The target is the ATP synthase epsilon chain from Commensalibacter: MSIQLEIVSPEKVVVSQQVDMAVLPGLEGDIAAMEGHVPMILLLRGGVIHLYVGDKITDSFFVESGFAEMKETGCTVLAKEVKKLDELSEEVATKLLADLEESFKEAAKGNDAERQRELIDEMQNAQVMLELATSVKK

The starting design is a 67-residue minibinder: GLAEINRQRGGLRYIRREFAPYIKEMMKEAKGNGNKRLQKIVSDMEKRFYANIKEQFALLDAAEAAL

Computed backbone of the complex, before any changes:
């Protein structure tokens, strides 16, 4: 009972393997891609894709945003930024979050509500990256 | 009921609105990188996405007609 999972970015195919299940960070919650799932496309928010073989998570990938196509025997994820969980850096995530907070302060001064909303989303993604980077060290 | 059908239509319109600029940017980046395999993957996914959305709207139309 397996599906072909592909995770692709504009530069390369990051993952191409058979898995029993992939758990995807859908906009309205986590959703499982496994054999027999009806065809659908969903929007992904920043979060982690977990790959399962049997009951065990064998790999995890952080994605900032993207789309997934689920089919009965396969799943293709399109994402602009994909990082394997063990490639996350606490220092990089901390720096990114600090830069975004500074940009948010500037947008708040200008009352640019659209820019503020965009920055809130980016800050949420960076916070998830920081939390994940911290937990991987354990 | 009709309220649930309309809620689902709203969700589909939101997803469609978000998809269009995202897939265009993905294709632009794939072309800029010269990666033809990724260009084909993105193109095929775009075609299937719009076909799936059209089918979902048709199913909702049929559900409303059955009320």
């Amino acid at each position: 009972m397996s599906i072909q999972l592909e995770i692709v970015s504009p530069e390369k195919v990051v993952v191409s393997q058979q898995v029993d299940m992939a758990v995807l960070p859908g906009l309205e919650g986590d959703i499982a891609a496994m054999e027999g799932h009806v065809p659908m496309i969903l929007l992904l928010r920043g979060g982690v894709i977990h790959l399962y073989v049997g009951d065990k998570i064998t790999d995890s990938f952080f994605v900032e945003s993207g789309f997934a196509e689920m089919k009965e025997t396969g799943c293709t994820v399109l994402a602009k930024e994909v990082k394997k969980l063990d490639e996350l850096s606490e220092e990089v995530a901390t720096k990114l979050l600090a830069d975004l907070e500074e940009s948010f302060k500037e947008a708040a001064k200008g009352n640019d509500a659209e820019r503020q909303r965009e920055l809130i989303d980016e800050m949420q993604n960076a916070q998830v990256m920081l939390e994940l980077a911290t937990s991987v060290k354990k | 009921g009709l309220a649930e059908i309309n809620r689902q239509r709203g969700g589909l319109r939101y997803i469609r609105r978000e998809f269009a600029p995202y897939i265009k940017e993905m294709m632009k980046e794939a072309k800029g990188n010269g990666n033809k395999r990724l260009q084909k993957i993105v193109s095929d996914m775009e075609k299937r996405f719009y076909a799936n959305i059209k089918e979902q709207f048709a199913l909702l139309d049929a559900a409303e007609a059955a009320l």

The site lies mostly on the target's strands, where nonpolar Val8, Ile41, Leu43, Phe67 and Leu78 sit alongside charged Glu6, Glu69 and Lys71. Target loops add Pro10, Glu11 and Lys80. The binder covers this surface with two helices and their connecting loop. All structures and effects on binding described here are model predictions, and experiments might show something different. Each candidate mutates the current lead, initially the starting design, and is compared with it.

How does Phe19→Tyr, in the binder's first helix, fare?

It ranks lower. Phe19 rests against target Phe67, and the tyrosine candidate cannot be placed reliably. Its added hydroxyl may be costly to bury in a nonpolar contact.

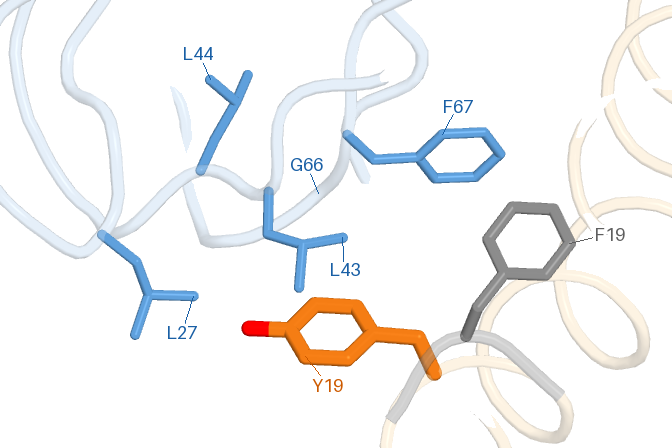
Phe19→Tyr near target Leu43 and Phe67, with the old side chain gray, the new one orange and target residues blue. Throughout, dashed lines are the polar contacts of just the one model drawn; a bond that most other predictions lack is treated as absent in the text.

What happens with Glu25→Tyr + Glu29→Trp, farther along that helix?

The calculation disfavors the pair. Binder Glu25 lies against target Lys80, and Glu29 against target Pro10. Two bulky rings may fit poorly beside these loops, but there is no dependable pose to confirm that or to single out either mutation.

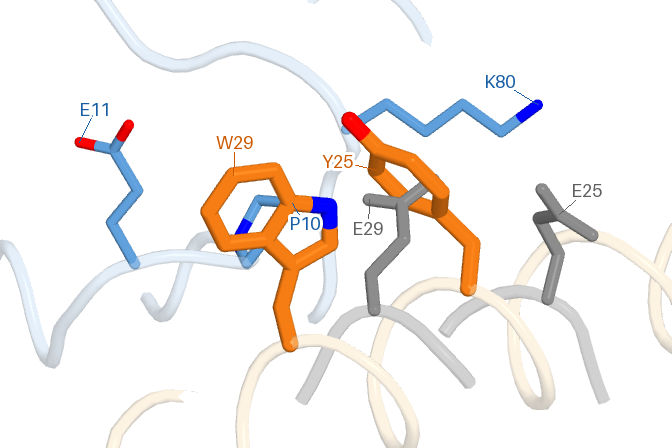
Glu25→Tyr + Glu29→Trp beside target Pro10, Glu11 and Lys80.

Where does Met26→Ile, also in the first helix, rank?

It is about level with the current lead, which stays. Both side chains touch target Pro10 and Leu78, so either nonpolar shape seems adequate. Binder Glu29 also comes near the like-charged target Glu11.

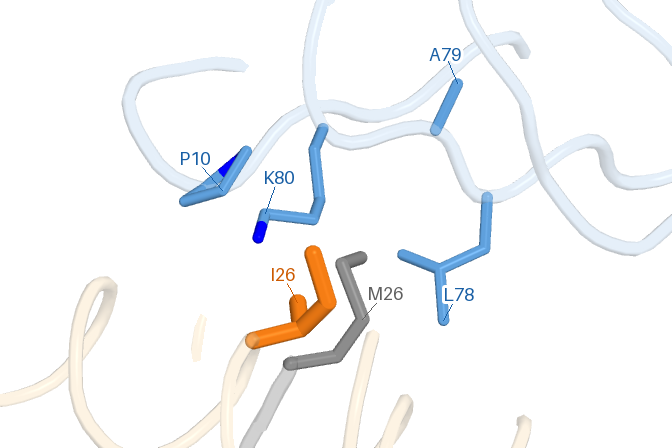
Met26→Ile with target Pro10 and Leu78.

What does Arg37→Glu do in the second helix?

The ranking hardly moves, and the mutation is not kept. Arginine's salt bridge to target Glu6 disappears and glutamate finds no lasting partner, suggesting that this bridge adds little.

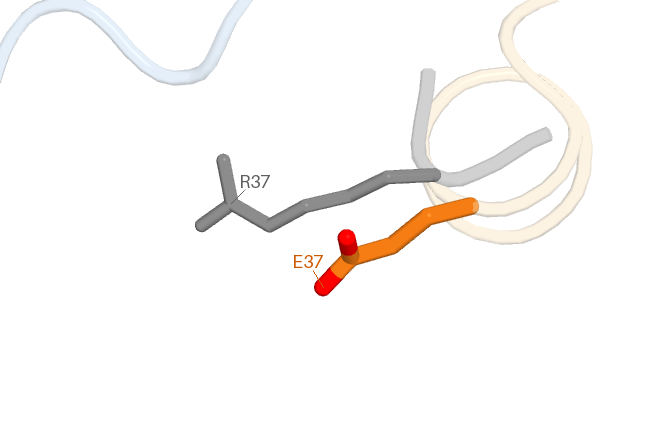
Arg37→Glu, with the old binder overlaid on the new pose and no target residue near enough to draw.

How does the calculation treat Met45→Phe, in the same helix?

It favors this candidate, which becomes the current lead. Phenylalanine keeps methionine's contacts with target Ala68, Glu69 and Leu78 and adds Phe67 and Thr76. A broad, rigid ring probably covers these strands more fully than a flexible chain.

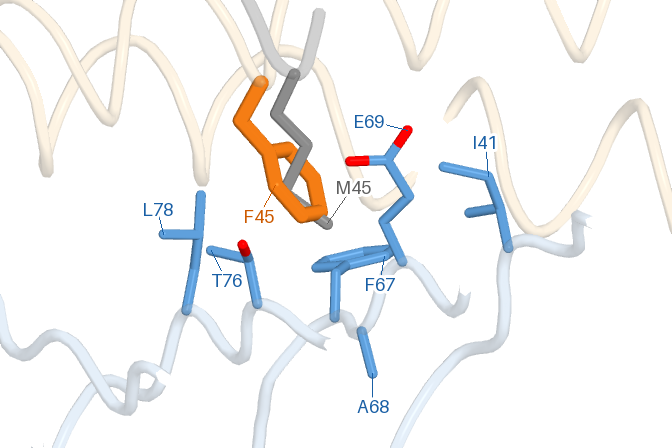
Met45→Phe among target Phe67, Ala68, Glu69, Thr76 and Leu78.

What follows from Arg48→Asp, one turn along?

Predicted binding is about the same, so arginine stays. It forms a salt bridge with target Glu69 while sitting near positive Lys71; aspartate bridges to Lys71 while sitting near negative Glu69. Each has an attraction and a repulsion, which may explain the tie.

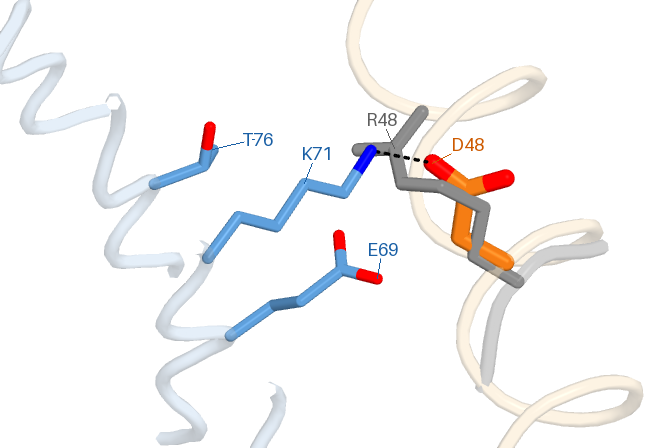
Arg48→Asp beside target Glu69 and Lys71.

How does Tyr22→Glu, in the first helix, compare?

This is a poorer predicted binder. In the current lead, tyrosine lies against target Gly66, Phe67 and Lys80 and hydrogen-bonds to the backbone of Ser65, Leu78 and Lys80. Glutamate retains only the Phe67 contact, and its charge is probably a poor substitute for the ring's surface.

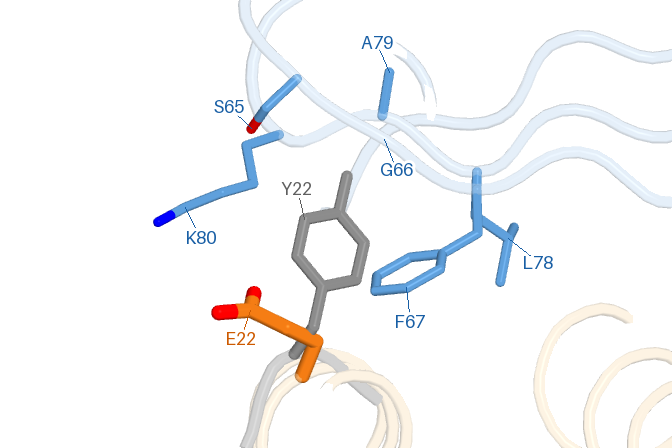
Tyr22→Glu with target Ser65, Gly66, Phe67 and Lys80.

What is the effect of Phe19→Glu?

The candidate ranks far lower. No reliable pose emerges, but a likely cause is that a carboxylate, which prefers water, replaces the ring that meets target Phe67.

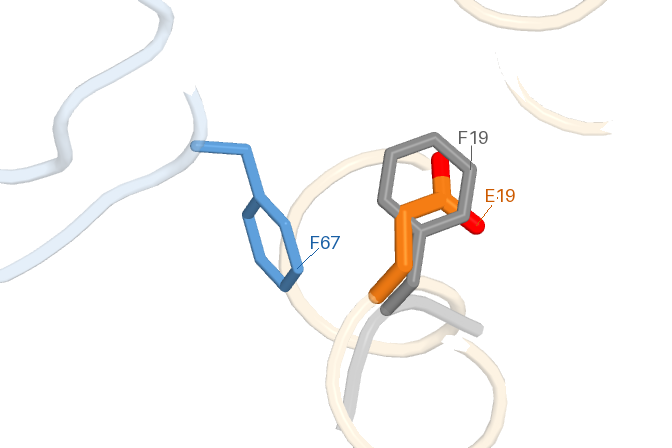
Phe19→Glu beside target Phe67.

What about Glu29→Pro + Phe49→Ala, one in each helix?

The calculation has no clear preference, and the current lead stands. Proline still touches target Pro10, while alanine keeps target Ile41 but loses Phe67. Elsewhere, binder Leu38 reaches target Lys12, and binder Asn52 meets target Met40 and hydrogen-bonds to the Pro39 backbone. These gains may offset the lost ring.

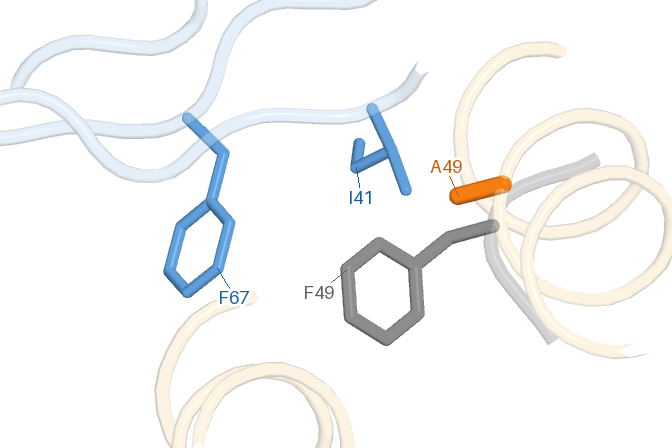
Phe49→Ala with target Ile41 and Phe67.

How does Ile41→Arg, in the binder's second helix, turn out?

It ranks about the same and is not carried forward. Isoleucine only grazes target Glu6, Val8 and Val13, whereas arginine forms a salt bridge with Glu6. Binder Met26 gains target Lys80, and binder Leu38 trades target Val8 for Lys12. Again, a bridge to Glu6 seems to be worth little.

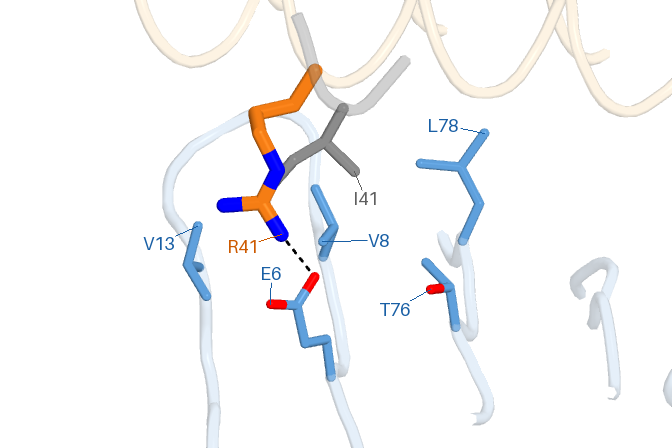
Binder Ile41→Arg near target Glu6, Val8 and Val13.

Where does Tyr22→Phe + Asn52→Tyr, spanning both helices, land?

It is a far better predicted binder and becomes the current lead. Phe22 gives up tyrosine's backbone hydrogen bonds but extends its packing from target Gly66, Phe67 and Lys80 to Leu78 and Ala79. Tyr52 covers target Met40 as well as the Ile41 that asparagine touches, and binder Ile15 reaches target Leu43. Wider nonpolar contact plausibly explains the gain, though neither mutation can be credited alone.

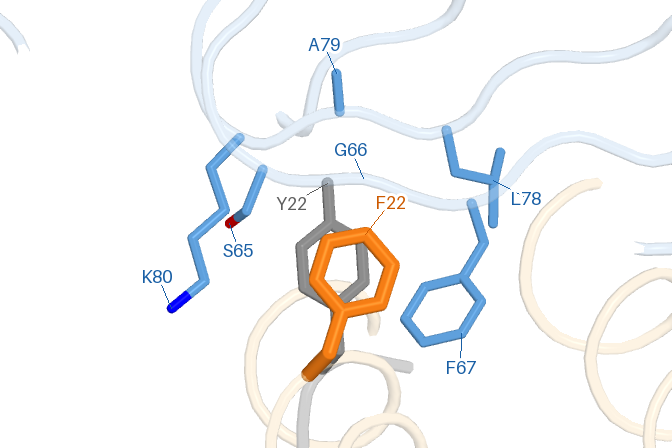
Tyr22→Phe among target Gly66, Phe67, Leu78, Ala79 and Lys80.

What comes of Phe22→Leu?

The calculation disfavors it. Leucine holds on to target Gly66, Phe67 and Lys80 but loses Leu78 and Ala79. Although binder Glu18 now touches target Phe67, the position appears to need a ring's reach as well as nonpolar character.

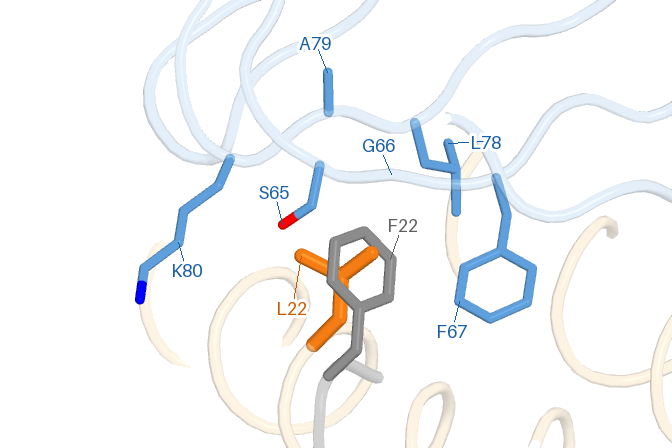
Phe22→Leu with target Phe67, Leu78 and Ala79.

How does Phe19→Met + Leu38→Asp fare?

The pair ranks far lower, and its placement is too uncertain to show new contacts. In the current lead, Phe19 meets target Phe67, while Leu38, early in the second helix, meets target Val8 and Glu11. Losing the ring, putting an acid near Glu11, or both could be responsible.

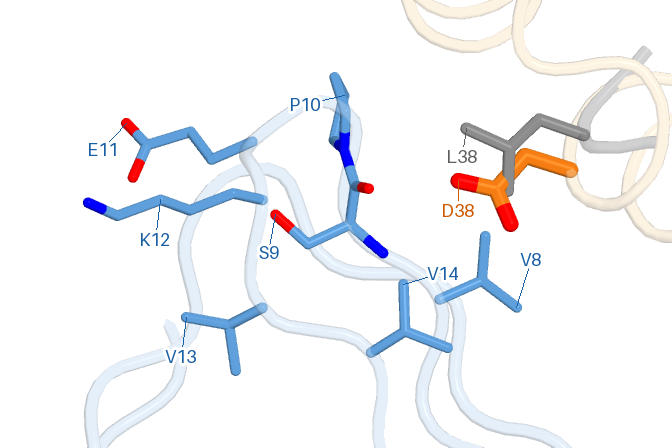
Leu38→Asp near target Val8 and Glu11.

What does Leu38→Tyr do?

It makes a poorer predicted binder. Tyrosine keeps target Glu11, adds Lys12 and Val13 and hydrogen-bonds to the Val13 backbone, but leaves Val8. Binder Glu18 and Met26 gain target Leu43 and Ala79, respectively, and binder Glu25 forms a salt bridge with target Lys80. These additions do not explain the drop; perhaps the ring is too large to settle against Val8.

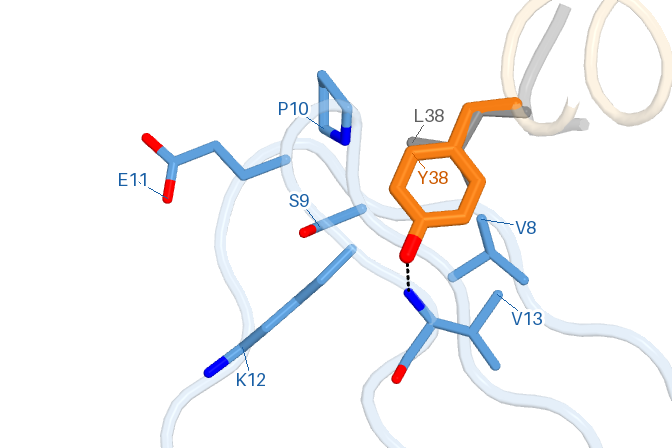
Leu38→Tyr beside target Val8, Glu11, Lys12 and Val13.

How is Phe19→Glu + Tyr52→Met ranked?

It is strongly disfavored by the calculation. Glu19 still touches target Phe67, and Met52 adds target Pro39 and Glu69 to Met40 and Ile41, while binder Ile15 loses target Leu43. Since Phe19→Glu alone also ranks far lower, charge against Phe67 is the likely cause, leaving methionine's effect unresolved.

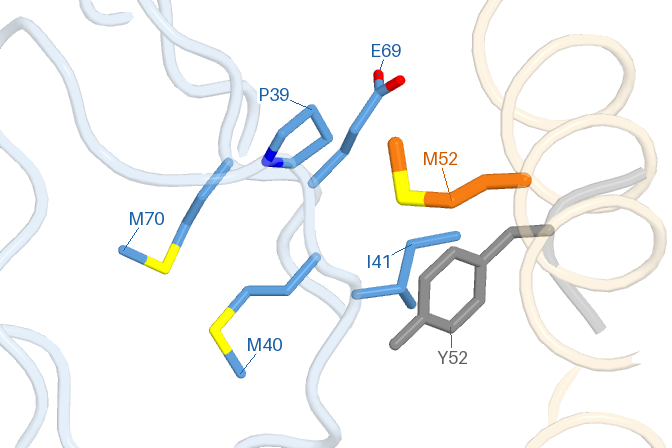
Tyr52→Met with target Pro39, Met40, Ile41 and Glu69.

What happens with Leu38→Val?

This candidate ranks higher and becomes the current lead. Valine keeps target Val8 and exchanges Glu11 for Pro10 and Lys12. Binder Met26 gains contact with target Lys80, binder Glu29 forms a salt bridge with that lysine, and binder Asn33 meets target Glu11. A compact nonpolar side chain may let both helices seat more snugly around the target loop.

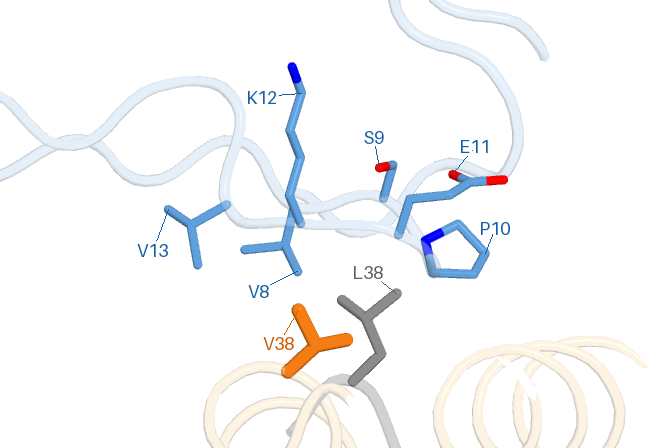
Leu38→Val among target Val8, Pro10 and Lys12.

How does Asn35→Trp + Arg48→Asn, in the loop and second helix, compare?

It ranks lower. Tryptophan replaces a hydrogen bond to the target Glu11 backbone with packing against Glu11, Lys12 and Val13. Asn48 still touches target Glu69, with a hydrogen bond in place of the salt bridge. Binder Met26 gains target Ser9, and binder Glu25 loses target Lys80. Position 48's tolerance of aspartate casts suspicion on the loop mutation, but does not isolate it.

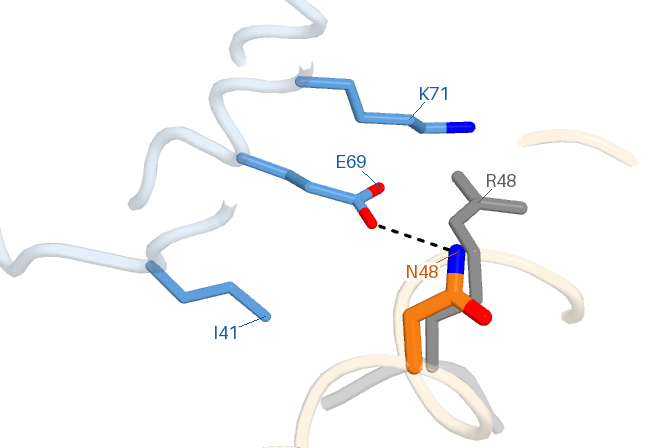
Arg48→Asn near target Glu69 and Lys71.

The best design overall carries Tyr22→Phe + Leu38→Val + Met45→Phe + Asn52→Tyr and is a far better predicted binder than the start, with a confidently modelled interface. Its sequence is: GLAEINRQRGGLRYIRREFAPFIKEMMKEAKGNGNKRVQKIVSDFEKRFYAYIKEQFALLDAAEAAL

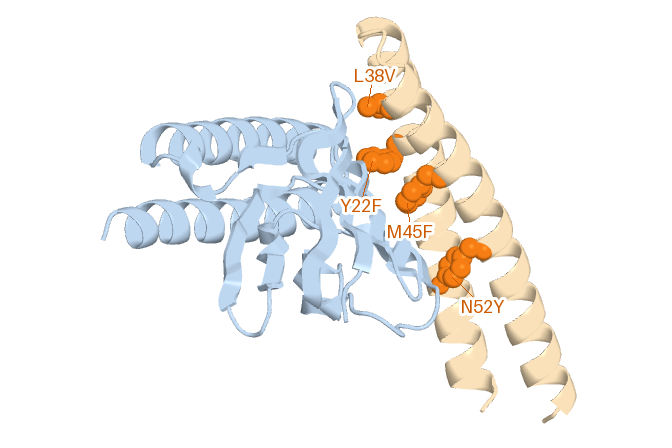
The whole final complex, with the target pale blue, the binder pale orange and side chains that differ from the start as orange spheres.

Against this target, the predictions favor a nonpolar, aromatic center: binder Phe19, Phe22 and Phe45 around target Phe67, with the latter two also reaching Leu78. On one flank they favor compact, nonpolar Val38 against target Val8 and Pro10. On the other, Tyr52 covers target Met40 and Ile41, though its benefit is seen only together with Phe22. Binder position 26 accepts methionine or isoleucine, and the charge changes tried at 37, 41 and 48 make little difference.

The predictions disfavor a hydroxyl or negative charge at binder position 19, loss of the ring at 22, and bulky tyrosine at 38. On the weaker evidence of paired mutations, they also argue against aspartate at 38 and large aromatics at 25, 29 and 35.